The target was a putative DNA-binding ribbon-helix-helix protein from Alphaproteobacteria, and the site was a largely helical surface with adjoining loops.

Target sequence: MIRKHSVSLHGHRTSFSLEDAFYDELKSLAERNGKTLAQQIRIIDDTRRPEVNLSSAIRLAVLANMKDRLSQQGVA

Starting nanobody (VHH) sequence: QLQLVESGGGLVQAGGSMRLSCAASGTGYVAAMGWHRQAPGKQRELVAKILGRRPDYDDSVKGRFTISRDNTKNTVYLQMNSLKVEDTAVYYCAAATISPSDFRYWGQGTQVTVSS

In silico complex, binder last:
Amino acid sequence: MIRKHSVSLHGHRTSFSLEDAFYDELKSLAERNGKTLAQQIRIIDDTRRPEVNLSSAIRLAVLANMKDRLSQQGVA
Amino acid sequence: QLQLVESGGGLVQAGGSMRLSCAASGTGYVAAMGWHRQAPGKQRELVAKILGRRPDYDDSVKGRFTISRDNTKNTVYLQMNSLKVEDTAVYYCAAATISPSDFRYWGQGTQVTVSS
């Protein structure tokens, strides 16, 4: 299920839409990094390419983290 | 797959300046990039990193080195001013995809030699 979320970034209200599974993974990512959800989203927003909207940037960050974790478990 | 390509490096006199560049190639997200260095007989040490837009520096280089990042190219730069002989080392570019303290991707290194 896709849901709309709001967050304050650098003093501005910003929204994004995520499927529940991606949102749950974003929360888990923030926890593993010792960051609040807002802090984790700020890092993603600060590093995204200008043409990539925030919702897409979050999905790509979750995907990149999962790929990175899987490659650690793989045979070289 | 993330690959890091360093450029810059070489020989410079003490007091001089040098700029290093490191481009990350690939389609993956890169949360943090930074520079580590290793002098002969020493352990590799963090010099500077940038997380999002927040730089962080080792005390030995504060005020002399500046890290910056171009998100459109996933490229990090290290401007090194007022170089000292003790800055002589191999400088490695490093990147973290999501865990910003976990630098899993490394370049091959570039030699920086500061002569008196």

The site comprised target residues L29, N33, Q40, I43, I44, D46, T47, A61, A64, N65, D68 and Q72 in helices, and H10, K35, R48 and R49 in loops. Numbering ran sequentially along each chain, with no antibody scheme, and all replacements were in the binder. Every structure and change in binding was computed by a model, not measured. Each candidate was built from, and compared with, the best design so far.

G26W+I98R reduced predicted binding. Neither the starting design nor this candidate, altered in CDR1 and CDR3, could be placed reliably on the target, so contacts offered no explanation.

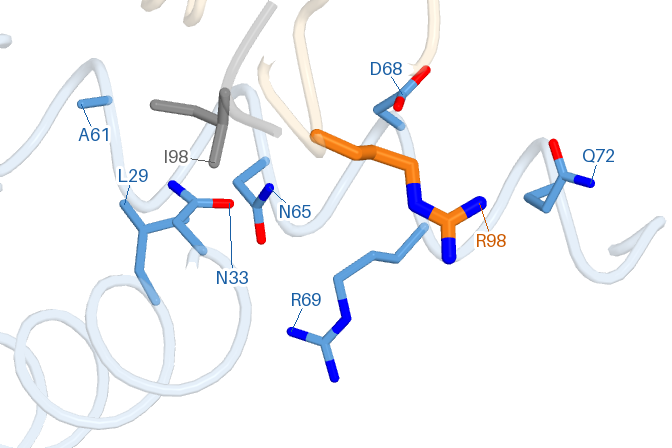
Binder I98R, with the old side chain in gray, the new one in orange, and target residues including N33, N65 and D68 in blue. Here and below, any dashes link polar atoms that lie close in one sampled model; only those that persist from model to model count as bonds in the text.

Y29K+S99G, in the same two loops, was also less likely to bind, by the model. Its placement remained uncertain, and the starting design was retained.

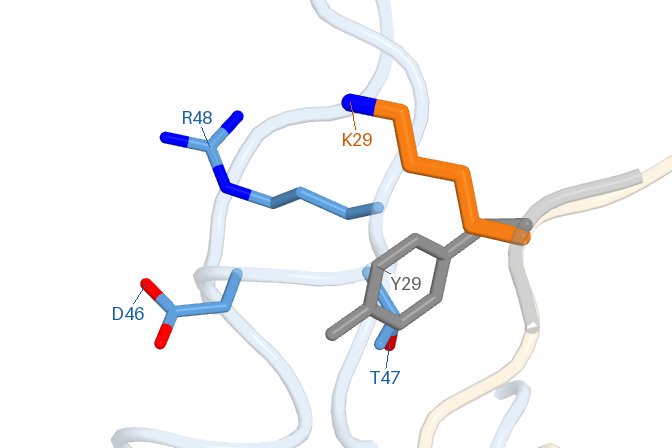
Binder Y29K with target D46, T47 and R48, the old binder superimposed on the new pose.

With R54E+P100Y, predicted binding improved. The nanobody now had a defined pose, in which Y100 in CDR3 rested against target N33, Q40 and I43, hydrogen-bonding to Q40 and forming a backbone hydrogen bond with N33. Unlike proline, tyrosine offers a backbone NH and a hydroxyl-tipped ring, which plausibly suited this partly polar patch. Binder E54 in CDR2 made no persistent contact, although the charge reversal could also have contributed. Both replacements were carried forward.

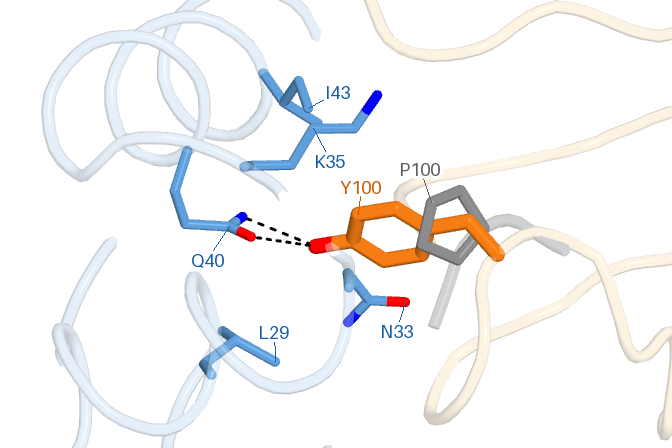
Binder P100Y with target L29, N33, K35, Q40 and I43.

R53I+T97Y lowered the modelled likelihood of binding. Isoleucine in CDR2 still lay against target H10 and D46 but could not keep arginine's salt bridge to D46. In CDR3, tyrosine met target A64 but gave up threonine's hydrogen bond to D68 and its backbone bond with N65. These polar losses may have outweighed a new salt bridge from binder R104 to target D68.

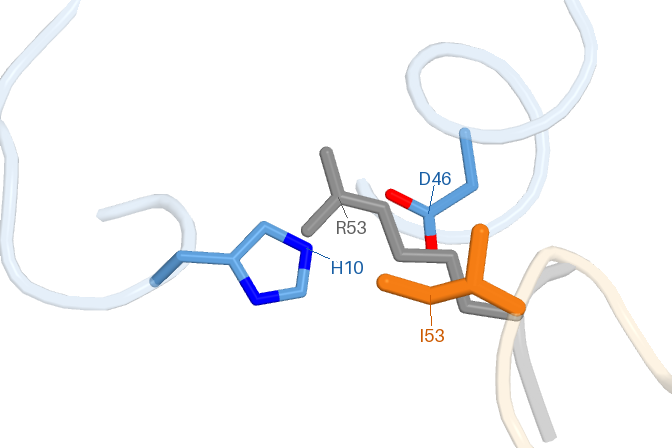
Binder R53I with target H10 and D46.

V30F+D102E left predicted binding essentially unchanged and was not kept. Binder position 30 in CDR1 only grazed target T47 with either side chain, while glutamate at 102 in CDR3 lost aspartate's marginal contact with target Q72. Both positions appeared peripheral, although some neighbouring contacts rearranged.

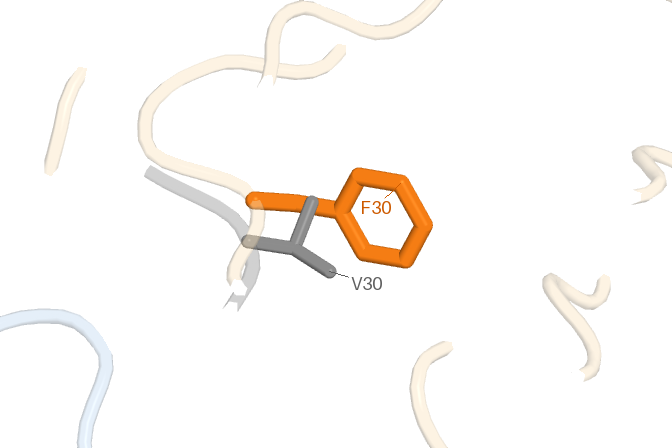
Binder V30F, with no target residue near enough to draw.

The candidate G52S+I98M was less likely to bind, by the model. Serine in CDR2 sat against target I43 and D46, which glycine had only brushed, and hydrogen-bonded to D46. Methionine, however, lost isoleucine's contact with target R69, and its backbone hydrogen bond went to target D68 instead of N33. Either crowding at 52 or a displaced CDR3 could have been responsible.

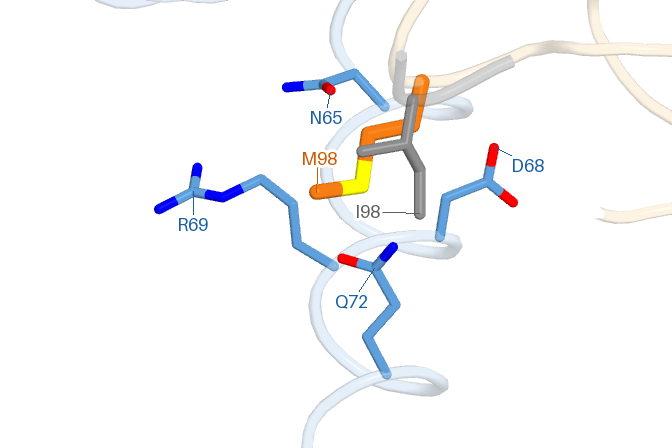
Binder I98M with target N65, D68, R69 and Q72.

For Y29D+Y100W, predicted binding was greatly reduced, and no reliable pose remained. Binder Y29 had lain against target I44 and A61, a nonpolar patch probably ill suited to a short, charged aspartate. Tryptophan at 100 added bulk and lacked the tyrosine hydroxyl, the likely partner of target Q40.

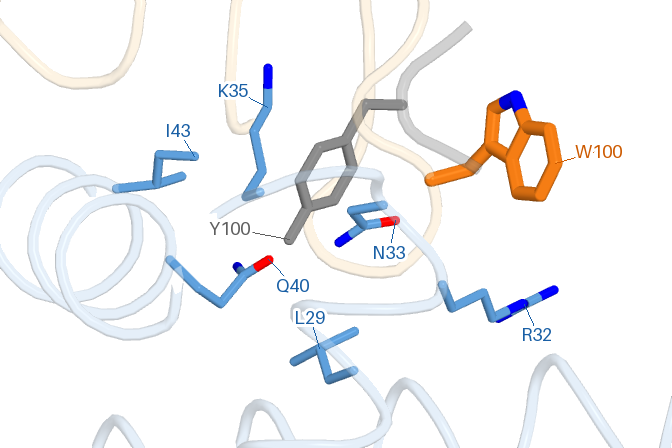
Binder Y100W with target residues including R32, N33, Q40 and I43.

G52I+Y100V made binding much less likely, by the model, and left the placement unresolved. A branched side chain may not have fitted where binder G52 skimmed target I43, D46 and T47. Valine at 100 also had no polar side chain to offer target Q40.

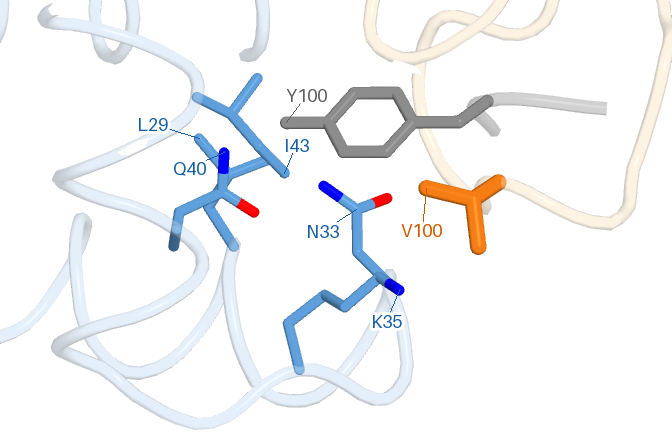
Binder Y100V with target L29, N33, K35, Q40 and I43.

Under G52K+R53Y, predicted binding fell sharply. The model found no dependable pose, so only the earlier contacts offered clues. Tyrosine removed the charge that had paired with target D46, and a lysine one position earlier evidently did not compensate, perhaps for lack of room.

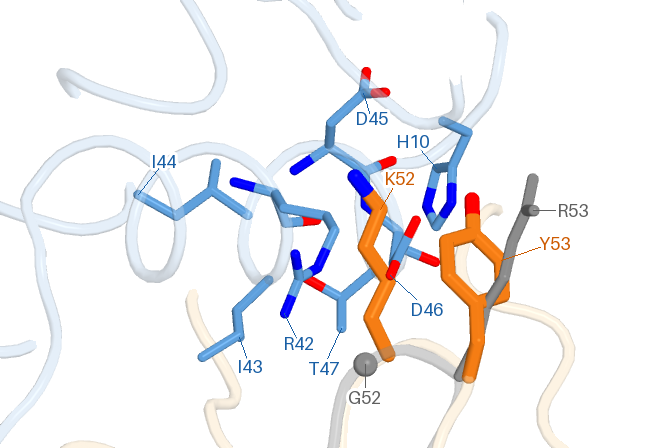
Binder G52K+R53Y laid onto the earlier design's pose, with target residues including H10, I43, D46 and T47.

G52D+R53Y was likewise far less likely to bind, by the model, and had no settled placement. Besides removing the salt-bridging arginine, it would have put an acid near target D46. Opposite charges at binder position 52 had thus fared similarly, suggesting a problem with size there, with the shared tyrosine, or with both.

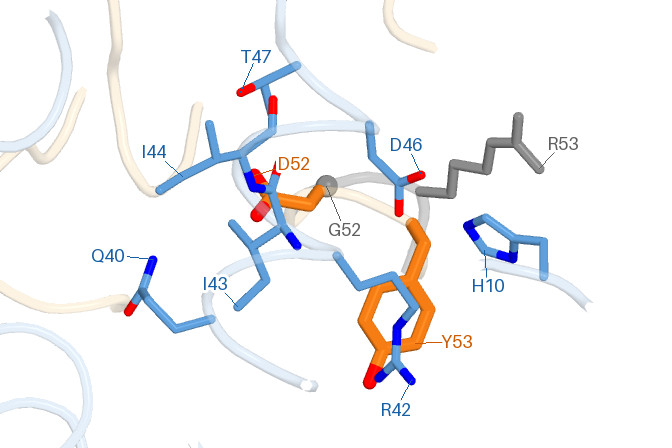
Binder G52D+R53Y laid onto the earlier design's pose, with target residues including H10, R42, I43 and D46.

Y100N+F103L improved predicted binding. Asparagine gave up tyrosine's hydrogen bonds and only brushed target N33, while binder position 103 in CDR3 had no lasting contact before or after, so local contacts did not explain the gain. The pose shifted, however. Binder Y29 traded its packing against target I44 for a hydrogen bond to that residue's backbone, and both touched and hydrogen-bonded to target T47. Binder I98 lost contact with target D68 and R69. Better seating of CDR1 may have outweighed the losses, and this candidate became the best design so far.

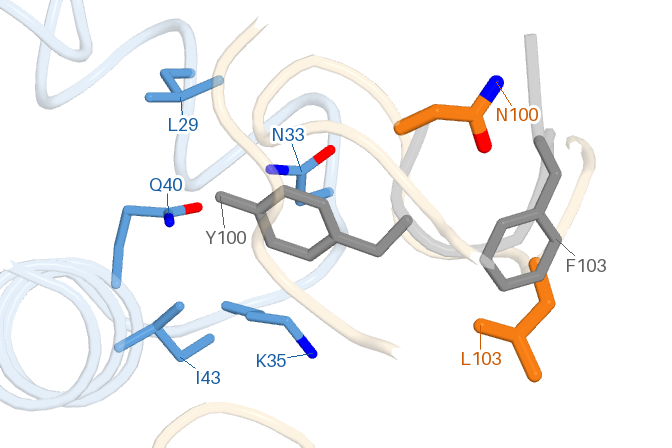
Binder Y100N+F103L with target L29, N33, K35, Q40 and I43.

R53Y+N100V strongly reduced predicted binding, leaving no trustworthy pose. Binder R53 had held target D46 through packing, a backbone hydrogen bond and a salt bridge, whereas N100 had scarcely reached target N33. Position 53 therefore had more to lose, although valine at 100 could not be excluded as a cause.

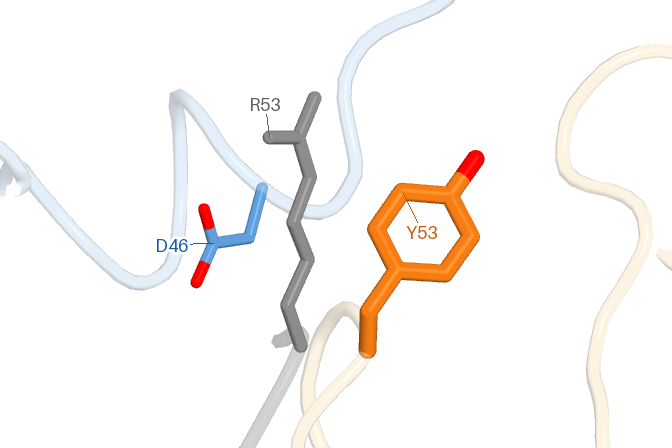
Binder R53Y with target D46.

With G52L+S101I, the nanobody was much less likely to bind, by the model, and could not be positioned with confidence. Leucine again added bulk where glycine had skirted target I43, D46 and T47. Binder S101 in CDR3 had only grazed target N33, and the effect of isoleucine there could not be separated.

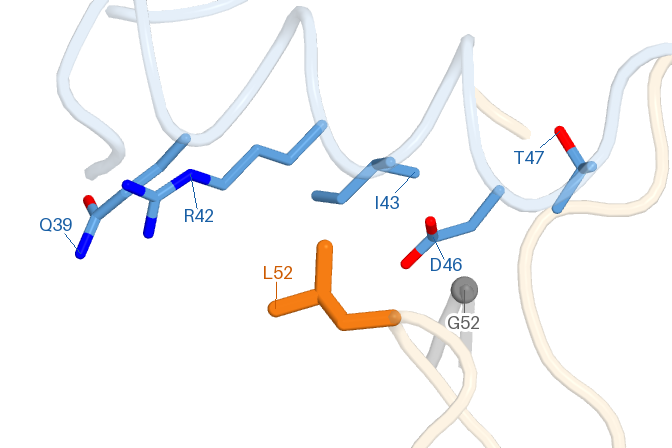
Binder G52L with target Q39, R42, I43, D46 and T47.

Y29R+I98V brought a large reduction in predicted binding and an undefined pose. Flexible, charged arginine probably could not reproduce tyrosine's fit against target T47 and A61, or its hydrogen bonds to T47 and the I44 backbone. Valine also shortened the binder side chain that had rested on target N65.

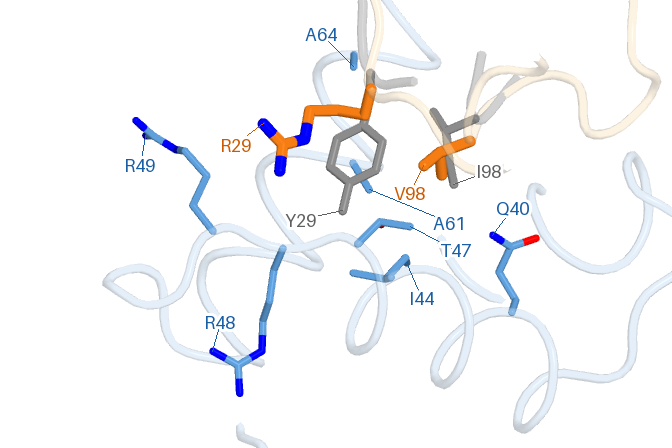
Binder Y29R+I98V with target residues including I44, T47, A61 and A64.

For R53K+S101L, predicted binding was greatly improved. Lysine kept the packing and backbone hydrogen bond with target D46, but not the salt bridge, which thus appeared dispensable here. Leucine settled against target N33 and K35, where serine had hardly reached N33. Its nonpolar surface may have suited the hydrocarbon stem of K35, though neither replacement was tested alone. Both were carried forward.

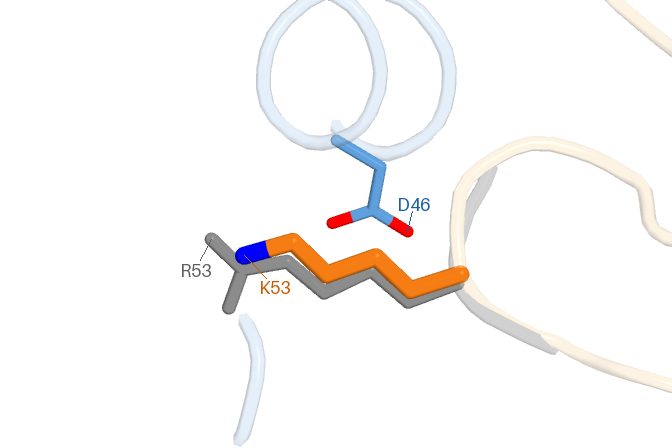
Binder R53K with target D46.

G52S+S99M was far less likely to bind, by the model. Serine gained a hydrogen bond to target D46, but binder K53 lost its backbone bond to that residue. Methionine spread across target N65, D68, R69 and Q72 while forfeiting the hydrogen bond from binder S99 to D68. The lost bonds may have mattered more than the added packing or the relief of a like-charge approach between binder E54 and target D46.

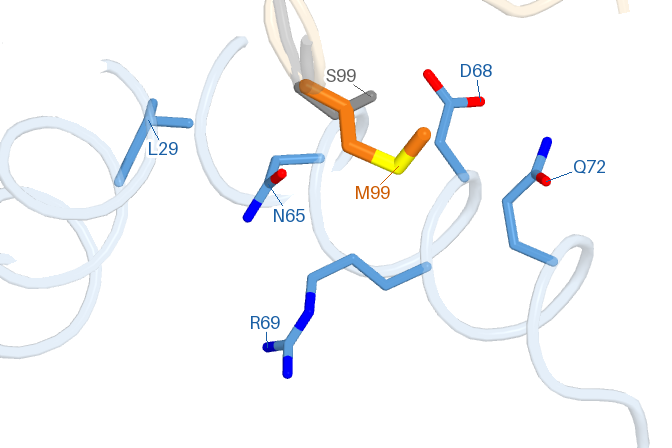
Binder S99M with target L29, N65, D68, R69 and Q72.

The best design overall carried R53K+R54E+P100N+S101L+F103L. It had a confidently modelled interface, and its predicted binding was greatly improved over the start.

Final sequence: QLQLVESGGGLVQAGGSMRLSCAASGTGYVAAMGWHRQAPGKQRELVAKILGKEPDYDDSVKGRFTISRDNTKNTVYLQMNSLKVEDTAVYYCAAATISNLDLRYWGQGTQVTVSS

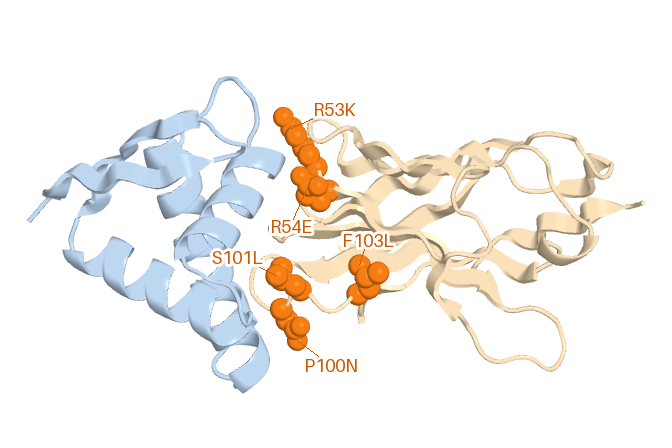
The whole final complex, with the target in pale blue, the binder in pale orange, and side chains that differ from the start as orange spheres.

Because replacements came in pairs, preferences at single positions remained inferences. In CDR1, the predictions favored tyrosine at 29, packed against target T47 and A61 and hydrogen-bonded to T47 and the I44 backbone. In CDR2, they favored glycine at 52 and a long basic side chain at 53 beside target D46, with binder L51 resting on target I43. In CDR3, they favored small hydroxyl side chains at 97 and 99 for target D68, isoleucine at 98 for target N33 and N65, and leucine at 101 for target N33 and K35. Binder framework residues N71 and T72 added hydrogen bonds to target D46 and R49, respectively.

The binder features to avoid, by the model, were charge at 29, any of the tested side chains at 52, tyrosine or isoleucine at 53, bulk at 97 or 99, arginine, methionine or valine at 98, and valine or tryptophan at 100.